Substitutions in a minibinder against a bacterial histidine phosphatase family protein

The target was a bacterial histidine phosphatase family protein.

Target sequence: MSKTIYLARHGETEYNRLQKITGQLDIPLNDVGLEQAMMLSLSLKDIYFDVIYSSSLKRCRQTVTEVKKFHKGVPIVFDSRLKECNAGVMEGEPCSVMADYTEKFTPRGGESFYHLKSRVRDFLADQIYAKDFENILVVSHGGPIKVIRSFFENTDTLSEKEMSIKNANYWIIKTNLKELTIHTR

Starting binder sequence: MIRLTKKQLLEKAKTDKDFEKLLKERGSSISKLKSPMHVLIDYIFFLKEFGPEGESIKVNFNK

Backbone model:
């Protein structure tokens, strides 16, 4: 079974503009982000989707609201496993402090990056591999998109800049789930 | 190139002591994972990150 998976990041929020860690704070799109969501919707309007999965955080819900305008008959499934990493006490801090956020580190009141990976892996099992959908839109955040992308693609040698995805942009994965080639480190 | 069925990859995951050790270090285990597909996906991530250097494994999910 072949699948085309579109991984879209939500539009800009004020915390993105100010380079602050957002995490699971329910920060809405700013005015630029709303415009970006409309432009994303236009860029996707002629693409057929069987299903739209989205993070339940408001910035993703607002982005999906725009995309839905040209995909009104498409089921939308909100899945909390697609939320951004809960950065706990680090939320609201400058993004520069993310250097302290390692896989094992759990910020107080938040989750480790391992826990983020674990819940996104569960999403892949339950919603991608367990379903027969072929053309899939996923609206999410930087963290979960990186995890999903790293499952299907060899990302070991990519720089942080090459792994990043801009607000309201999307990445395309074309995969054959009948046969997967795994390249070890 | 190593060629495995889905079932063979699952059996490999269940017997891989390094994978079991990693899961335990992270507060999990194979028995705590919800389904064989969850085991396979976690194991694929494990192989990509910690598997033998420079290997390619082709997995047939129809078997």
């Amino acid at each position: 079974m072949s699948k085309t998976i579109y991984l879209a990041r939500h539009g800009e929020t004020e915390y993105n503009r100010l380079q602050k860690i957002t995490g699971q704070l329910d920060i809405p799109l700013n005015d630029v982000g709303l415009e970006q969501a409309m432009m994303l919707s236009l860029s996707l309007k002629d693409i057929y989707f069987d299903v739209i999965y989205s993070s339940s955080l408001k910035r993703c819900r607002q982005t999906v609201t725009e995309v839905k305008k040209f995909h009104k008959g498409v089921p939308i499934v909100f899945d909390s496993r697609l939320k951004e990493c809960n950065a706990g006490v680090m939320e609201g801090e400058p993004c520069s402090v993310m250097a302290d956020y390692t896989e094992k580190f759990t910020p107080r009141g938040g989750e480790s990056f391992y826990h983020l990976k674990s819940r996104v892996r569960d999403f892949l099992a339950d919603q991608i591999y367990a379903k027969d959908f072929e053309n899939i839109l996923v609206v999410s955040h930087g963290g979960p998109i990186k995890v999903i992308r790293s499952f299907f693609e060899n990302t070991d040698t990519l720089s942080e800049k090459e792994m990043s995805i801009k607000n309201a942009n999307y990445w395309i994965i074309k995969t054959n789930l009948k046969e997967l080639t795994i390249h070890t480190r | 190139m190593i060629r495995l069925t889905k079932k063979q990859l699952l059996e490999k995951a269940k017997t891989d002591k390094d994978f079991e050790k990693l899961l335990k270090e992270r507060g999990s285990s194979i028995s705590k994972l919800k389904s064989p597909m969850h085991v396979l996906i976690d194991y694929i991530f494990f192989l990509k990150e910690f598997g033998p250097e420079g290997e390619s494994i082709k997995v047939n999910f129809n078997k």

None of these binders was made or assayed; their structures and binding effects are all computed predictions.

The first trial introduced p.Phe45Trp and p.Ser56Lys into the binder. What they did to predicted binding was strengthen it greatly, and both were kept. Trp45 retained the phenylalanine's packing against target Arg121, Val147 and Phe151, reached target Lys117 and hydrogen-bonded to target Ser150. The larger indole, with its NH donor, probably suited this partly polar site. Binder Lys56 meanwhile traded a hydrogen bond to target His183 for packing, so neither substitution could claim sole credit.

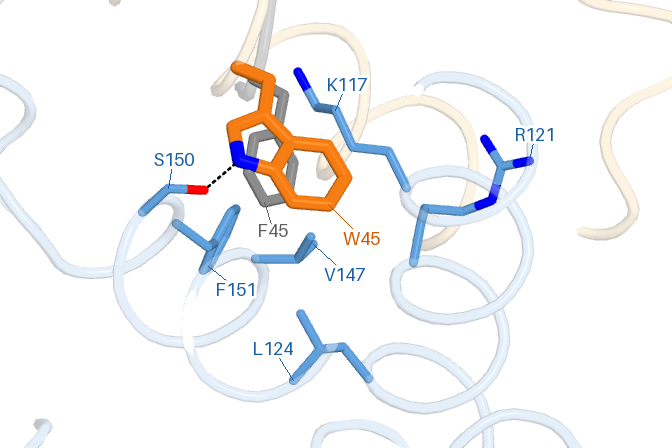
The p.Phe45Trp substitution, with the old side chain gray, the new one orange, and target residues including Arg121, Ser150 and Phe151 blue. The close-ups each come from a single predicted structure, whose polar contacts are dashed; the discussion ignores those that don't recur across predictions.

As a result of p.Ile44Met and p.Glu49Leu in the second trial, predicted affinity decreased sharply. Met44 still lay against target Phe151 and Ile182 and added Leu180, while Leu49 removed a negative charge near target Glu103 but made little contact. Binder Lys48, however, lost its hydrogen bond to target Phe151 and its packing on Ile182, which may have outweighed those gains.

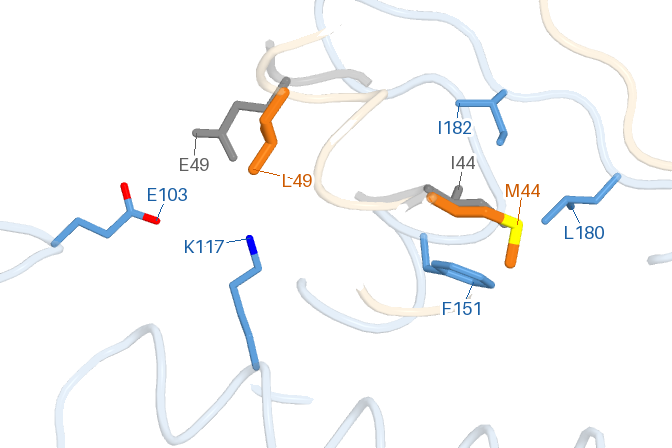
The p.Ile44Met and p.Glu49Leu substitutions with target Glu103, Lys117, Phe151, Leu180 and Ile182.

In the third trial, p.Trp45Phe and p.Glu49Asp seemed to diminish modelled affinity greatly. Phenylalanine could not donate the hydrogen bond to target Ser150 and no longer reached Lys117 or Val147, while Asp49 only grazed target Arg185. This again suggested a preference for tryptophan, though neither trial isolated it.

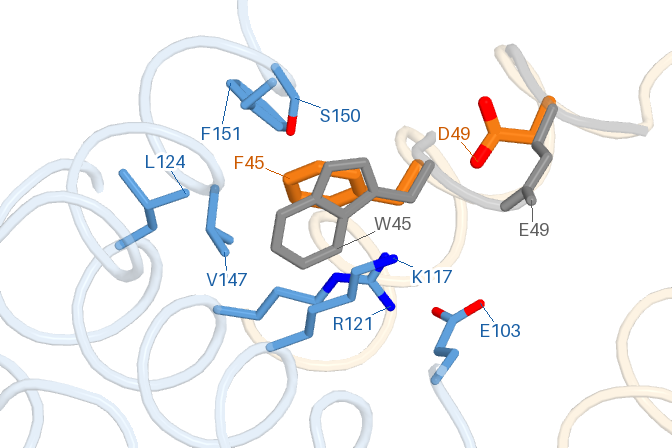
The p.Trp45Phe and p.Glu49Asp substitutions with target Glu103, Lys117, Val147, Ser150 and Phe151.

The fourth trial paired p.Arg26Glu with p.Leu33Ala, and what they did to computed binding was weaken it severely. In the binder's second helix, Glu26 stayed against target Tyr114 but gave up the salt bridge to target Glu103, which an acid might instead repel. Binder loop residue 33 lost its marginal contact, and binder Trp45 lost its hydrogen bond.

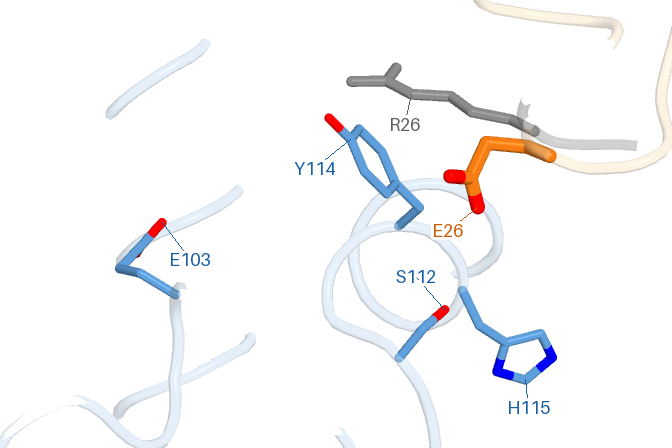
The p.Arg26Glu substitution with target Glu103, Ser112, Tyr114 and His115.

As a result of p.Ile41Tyr and p.Glu53Ala in the fifth trial, expected affinity fell steeply. Ile41, in the binder's third helix, had nestled among target Arg121, Leu124, Ala125, Tyr129 and Phe151, whereas binder Glu53 was peripheral. Tyrosine may have been too bulky for that space, but the variant could not be placed reliably on the target, leaving its contacts unknown.

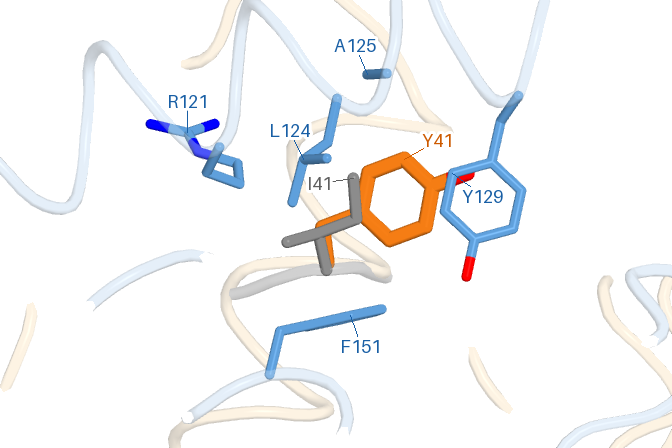
The p.Ile41Tyr substitution with target Arg121, Leu124, Ala125, Tyr129 and Phe151.

In the sixth trial, p.Lys48Val and p.Phe61Ile appeared to reduce predicted affinity greatly. Binder Lys48 had hydrogen-bonded to the backbone of target Ser150, Phe151 and Glu153, around the end of a helix, where exposed carbonyls generally welcome a positive charge. Valine touched target Asn154 but could not replace those bonds. Ile61 kept its backbone bond to target Lys178 while losing the packing against it.

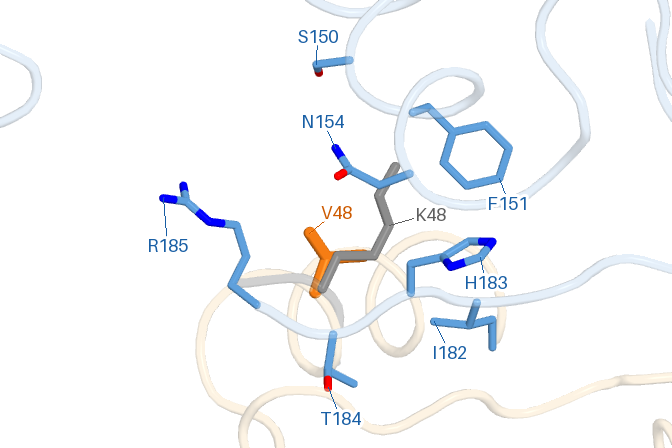
The p.Lys48Val substitution with target Ser150, Phe151, Asn154 and Ile182.

What p.Arg26Phe and p.Leu33Trp did to modelled binding in the seventh trial was weaken it. Phe26 rested against target Glu103, Lys104 and Tyr114 without the former salt bridge, and Trp33 found no lasting partner. Binder His38 and Asp42 also lost contact with target Arg121, suggesting that the added bulk disturbed the third helix.

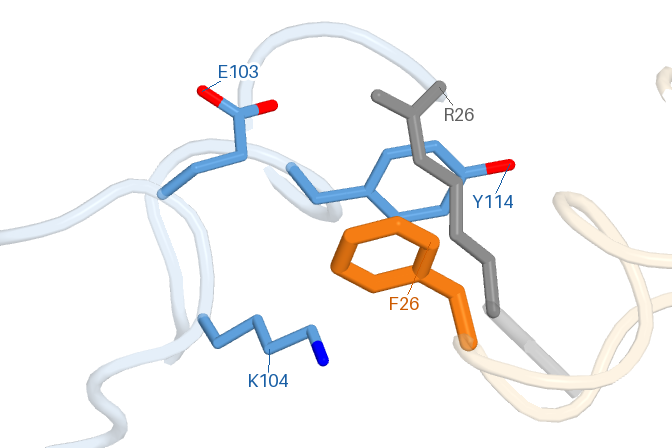
The p.Arg26Phe substitution with target Glu103, Lys104 and Tyr114.

As a result of p.Leu22Tyr and p.Glu53Lys in the eighth trial, predicted affinity increased, and both joined the best design so far. Lys53 packed against target Arg185, which the glutamate had only brushed. Tyr22 came just within reach of target Tyr114, and that ring gained packing from binder Ser28 and a hydrogen bond from binder Asp42. The benefit may thus have been partly indirect.

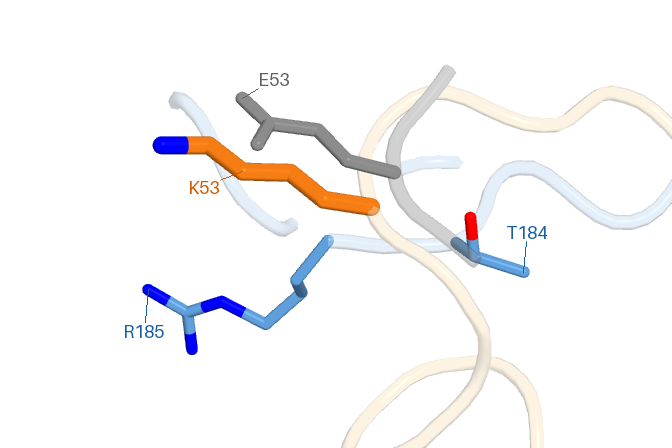
The p.Glu53Lys substitution with target Thr184 and Arg185.

In the ninth trial, p.Lys34Met and p.Val59Tyr seemed to diminish computed affinity severely. Neutral Met34 forfeited the binder loop's salt bridge to target Asp122. Tyr59 lay against target Leu180 but lacked valine's backbone hydrogen bond to it, so the pairing of binder and target strands had probably loosened.

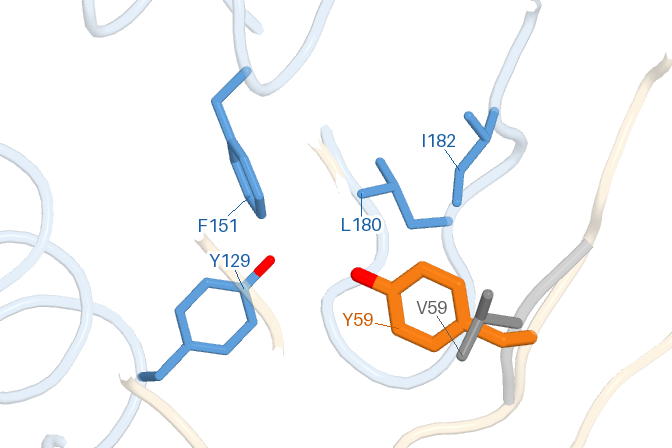
The p.Val59Tyr substitution with target Tyr129, Phe151, Leu180 and Ile182.

The tenth trial combined p.Ile44Phe and p.Lys58Pro, whose effect on predicted binding was to weaken it greatly. Phe44 kept contact with target Phe151 and Ile182 but not Leu180, and binder Lys48 again lost contacts, as it had beside Met44. Pro58 removed a salt bridge to target Glu179 and, lacking a backbone NH, probably suited the binder strand poorly.

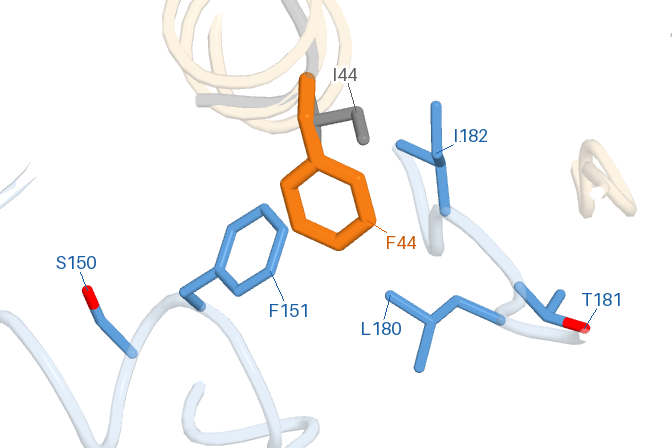
The p.Ile44Phe substitution with target Phe151, Leu180 and Ile182.

As a result of p.Met37Tyr and p.Asn62Asp in the eleventh trial, modelled affinity dropped sharply. Tyr37 met target Ala125 and Tyr129 as methionine had, and Asp62 remained against target Lys178. Binder Arg26 and Ser28 lost some packing, but the contacts did not readily explain so large a loss.

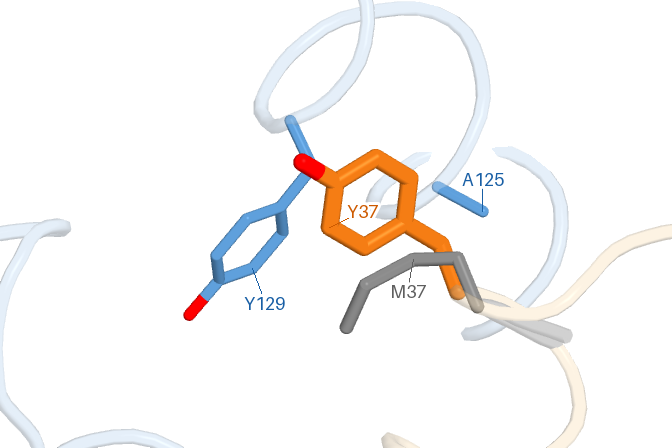
The p.Met37Tyr substitution with target Ala125 and Tyr129.

In the twelfth trial, p.Leu9Phe and p.Arg26Asn seemed to enhance predicted affinity, and both were carried forward. Phe9, in the binder's first helix, packed against target Ile182, which leucine had scarcely reached. Asn26 retained only target Tyr114, while binder Tyr22 settled onto that ring and binder Trp45 reached target Val120. The salt bridge to target Glu103 was therefore dispensable here, perhaps because new nonpolar packing compensated.

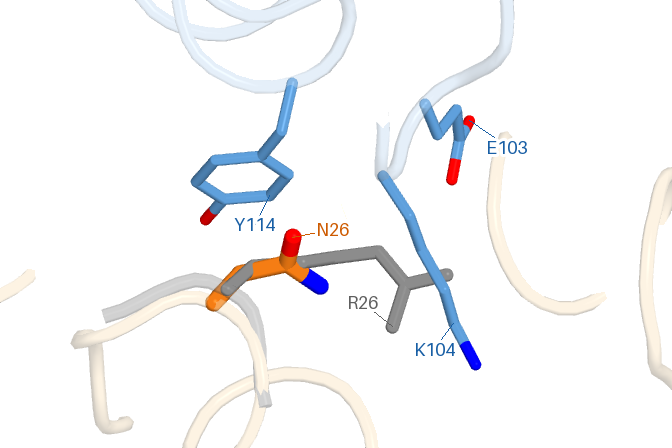
The p.Arg26Asn substitution with target Glu103, Lys104 and Tyr114.

What p.Gly51Gln and p.Lys53Asn did to expected binding in the thirteenth trial was weaken it. Gln51 packed against target Thr184 and Asn53 hydrogen-bonded to it, but binder Pro52 and Glu55 each lost a contact with the same threonine. Glycine permits backbone shapes that other residues resist, so its replacement may have strained this loop.

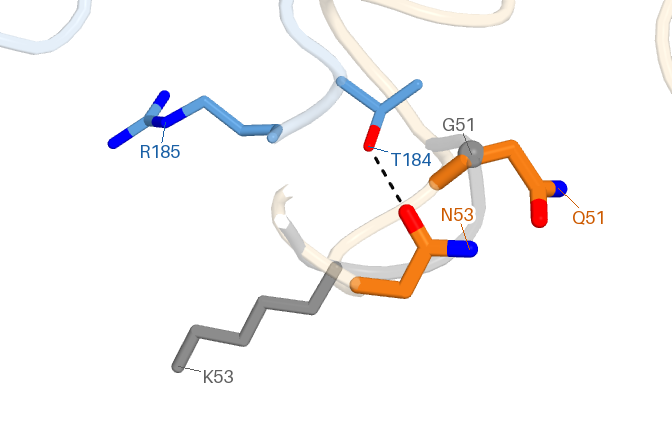
The p.Gly51Gln and p.Lys53Asn substitutions with target Thr184 and Arg185.

As a result of p.Asn26Tyr and p.Asp42Met in the fourteenth trial, computed affinity decreased greatly. Tyr26 added packing and hydrogen bonds to the backbone of target Glu103 and Lys104. Met42, however, offered only packing where aspartate had hydrogen-bonded to target Tyr114 and formed a salt bridge with target Arg121. Losing that carboxylate plausibly cost more than the tyrosine supplied.

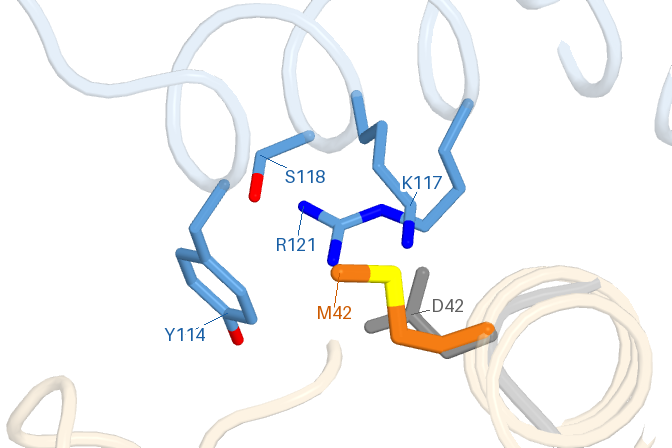
The p.Asp42Met substitution with target Tyr114, Lys117, Ser118 and Arg121.

In the fifteenth trial, p.Met37Arg and p.Asn60Asp appeared to lower predicted affinity steeply. Arg37 extended to target Ala130 but brought a charge onto the largely nonpolar surface of target Ala125 and Tyr129. Asp60 put an acid beside target Glu179, where asparagine had made little contact. Either mismatch could have contributed, as could the lost hydrogen bond between binder Asp42 and target Tyr114.

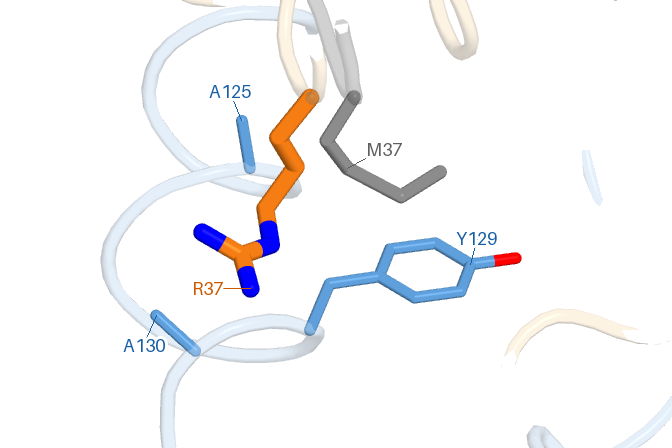
The p.Met37Arg substitution with target Ala125, Tyr129 and Ala130.

The sixteenth trial brought p.Asp42His and p.Ile44Phe, and what they did to modelled binding was weaken it severely. His42 hydrogen-bonded to target Asp122 but abandoned the aspartate's polar links to target Tyr114 and Arg121. Phe44 added target Leu180 to its contacts, while binder Ile41 lost target Leu124. Both positions again seemed to prefer their original residues, although their shares could not be separated.

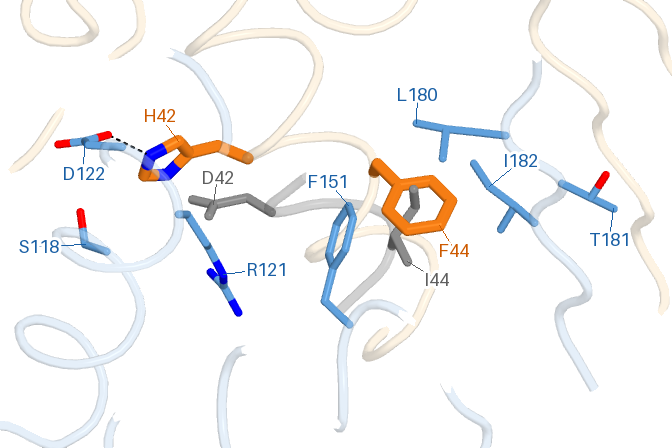
The p.Asp42His and p.Ile44Phe substitutions with target Arg121, Asp122, Phe151, Leu180 and Ile182.

As a result of p.Lys48Leu and p.Asn62Tyr in the seventeenth trial, predicted affinity fell sharply. Unlike valine earlier, Leu48 preserved the packing against target Ile182, yet it too lacked lysine's hydrogen bonds to the end of the target helix. This suggested that the amino group mattered, although Tyr62 also lost most of its contact with target Lys178.

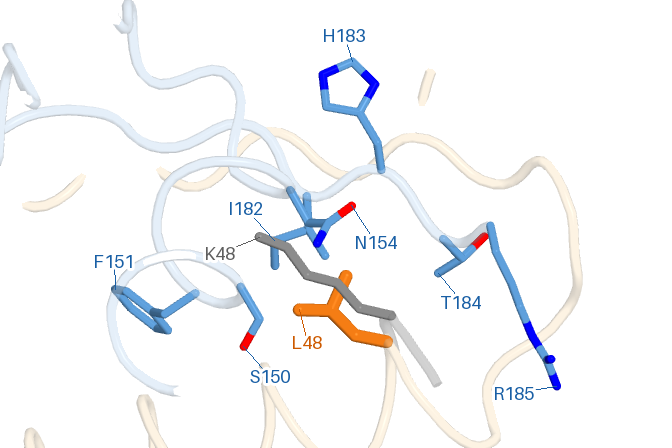
The p.Lys48Leu substitution with target Ser150, Phe151, Asn154 and Ile182.

In the eighteenth trial, p.Lys53Tyr and p.Lys58Asn seemed to leave computed affinity about intact, and the best design so far stayed unchanged. Tyr53 leaned on target Arg185, while Asn58 exchanged the salt bridge to target Glu179 for hydrogen bonds to Glu179 and Thr181. A neutral polar residue could apparently serve at binder position 58, unless the tyrosine masked a loss.

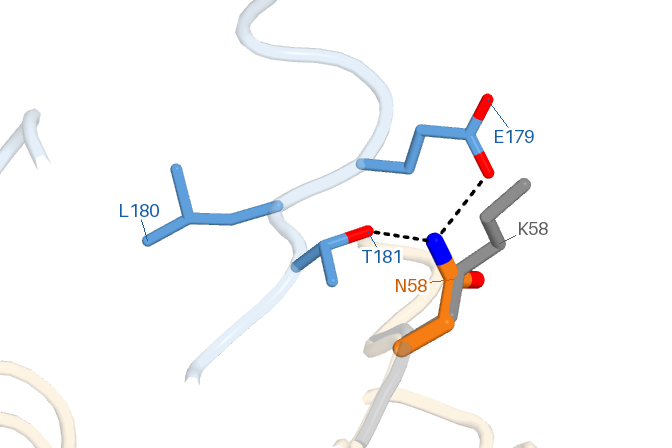
The p.Lys58Asn substitution with target Glu179, Leu180 and Thr181.

The best design overall came from the twelfth trial and was predicted to bind far better than the starting binder. It carried p.Leu9Phe, p.Leu22Tyr, p.Arg26Asn, p.Phe45Trp, p.Glu53Lys and p.Ser56Lys.

Final binder sequence: MIRLTKKQFLEKAKTDKDFEKYLKENGSSISKLKSPMHVLIDYIWFLKEFGPKGEKIKVNFNK

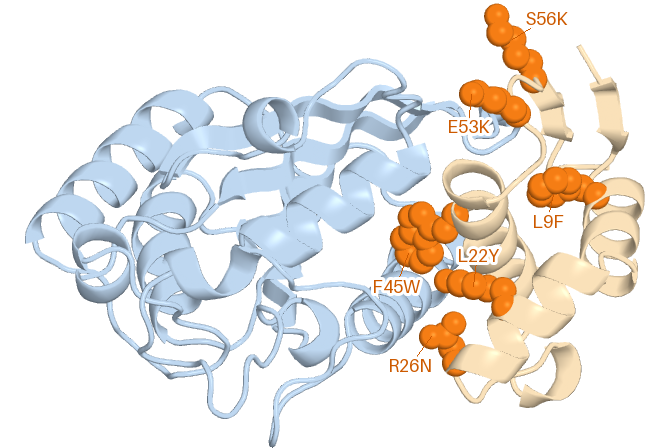
The whole final complex, with the target pale blue, the binder pale orange and side chains that differ from the start as orange spheres.

As far as paired substitutions could show, the predictions favored a binder whose third helix covered the target surface around Ala125 and Phe151 with unbranched, nonpolar Met37, compact Ile41 and Ile44, and a large, hydrogen-bonding Trp45. Around this core they favored specific polar partners: binder Asp42 for target Tyr114 and Arg121, binder Lys48 for the target backbone near Ser150, and binder Lys34 for target Asp122. Binder Ile57, Val59 and Phe61 paired through their backbones with target Ile182, Leu180 and Lys178, following a binder loop that retained Gly51.

At the edges, the predictions favored aromatic residues at binder positions 9 and 22 and a small, neutral residue at 26, with some latitude at 53 and 58. They disfavored larger rings at binder positions 37, 41 and 44, loss of the charged groups at 42 and 48, proline in the pairing strand, and new acids facing target Glu103 or Glu179.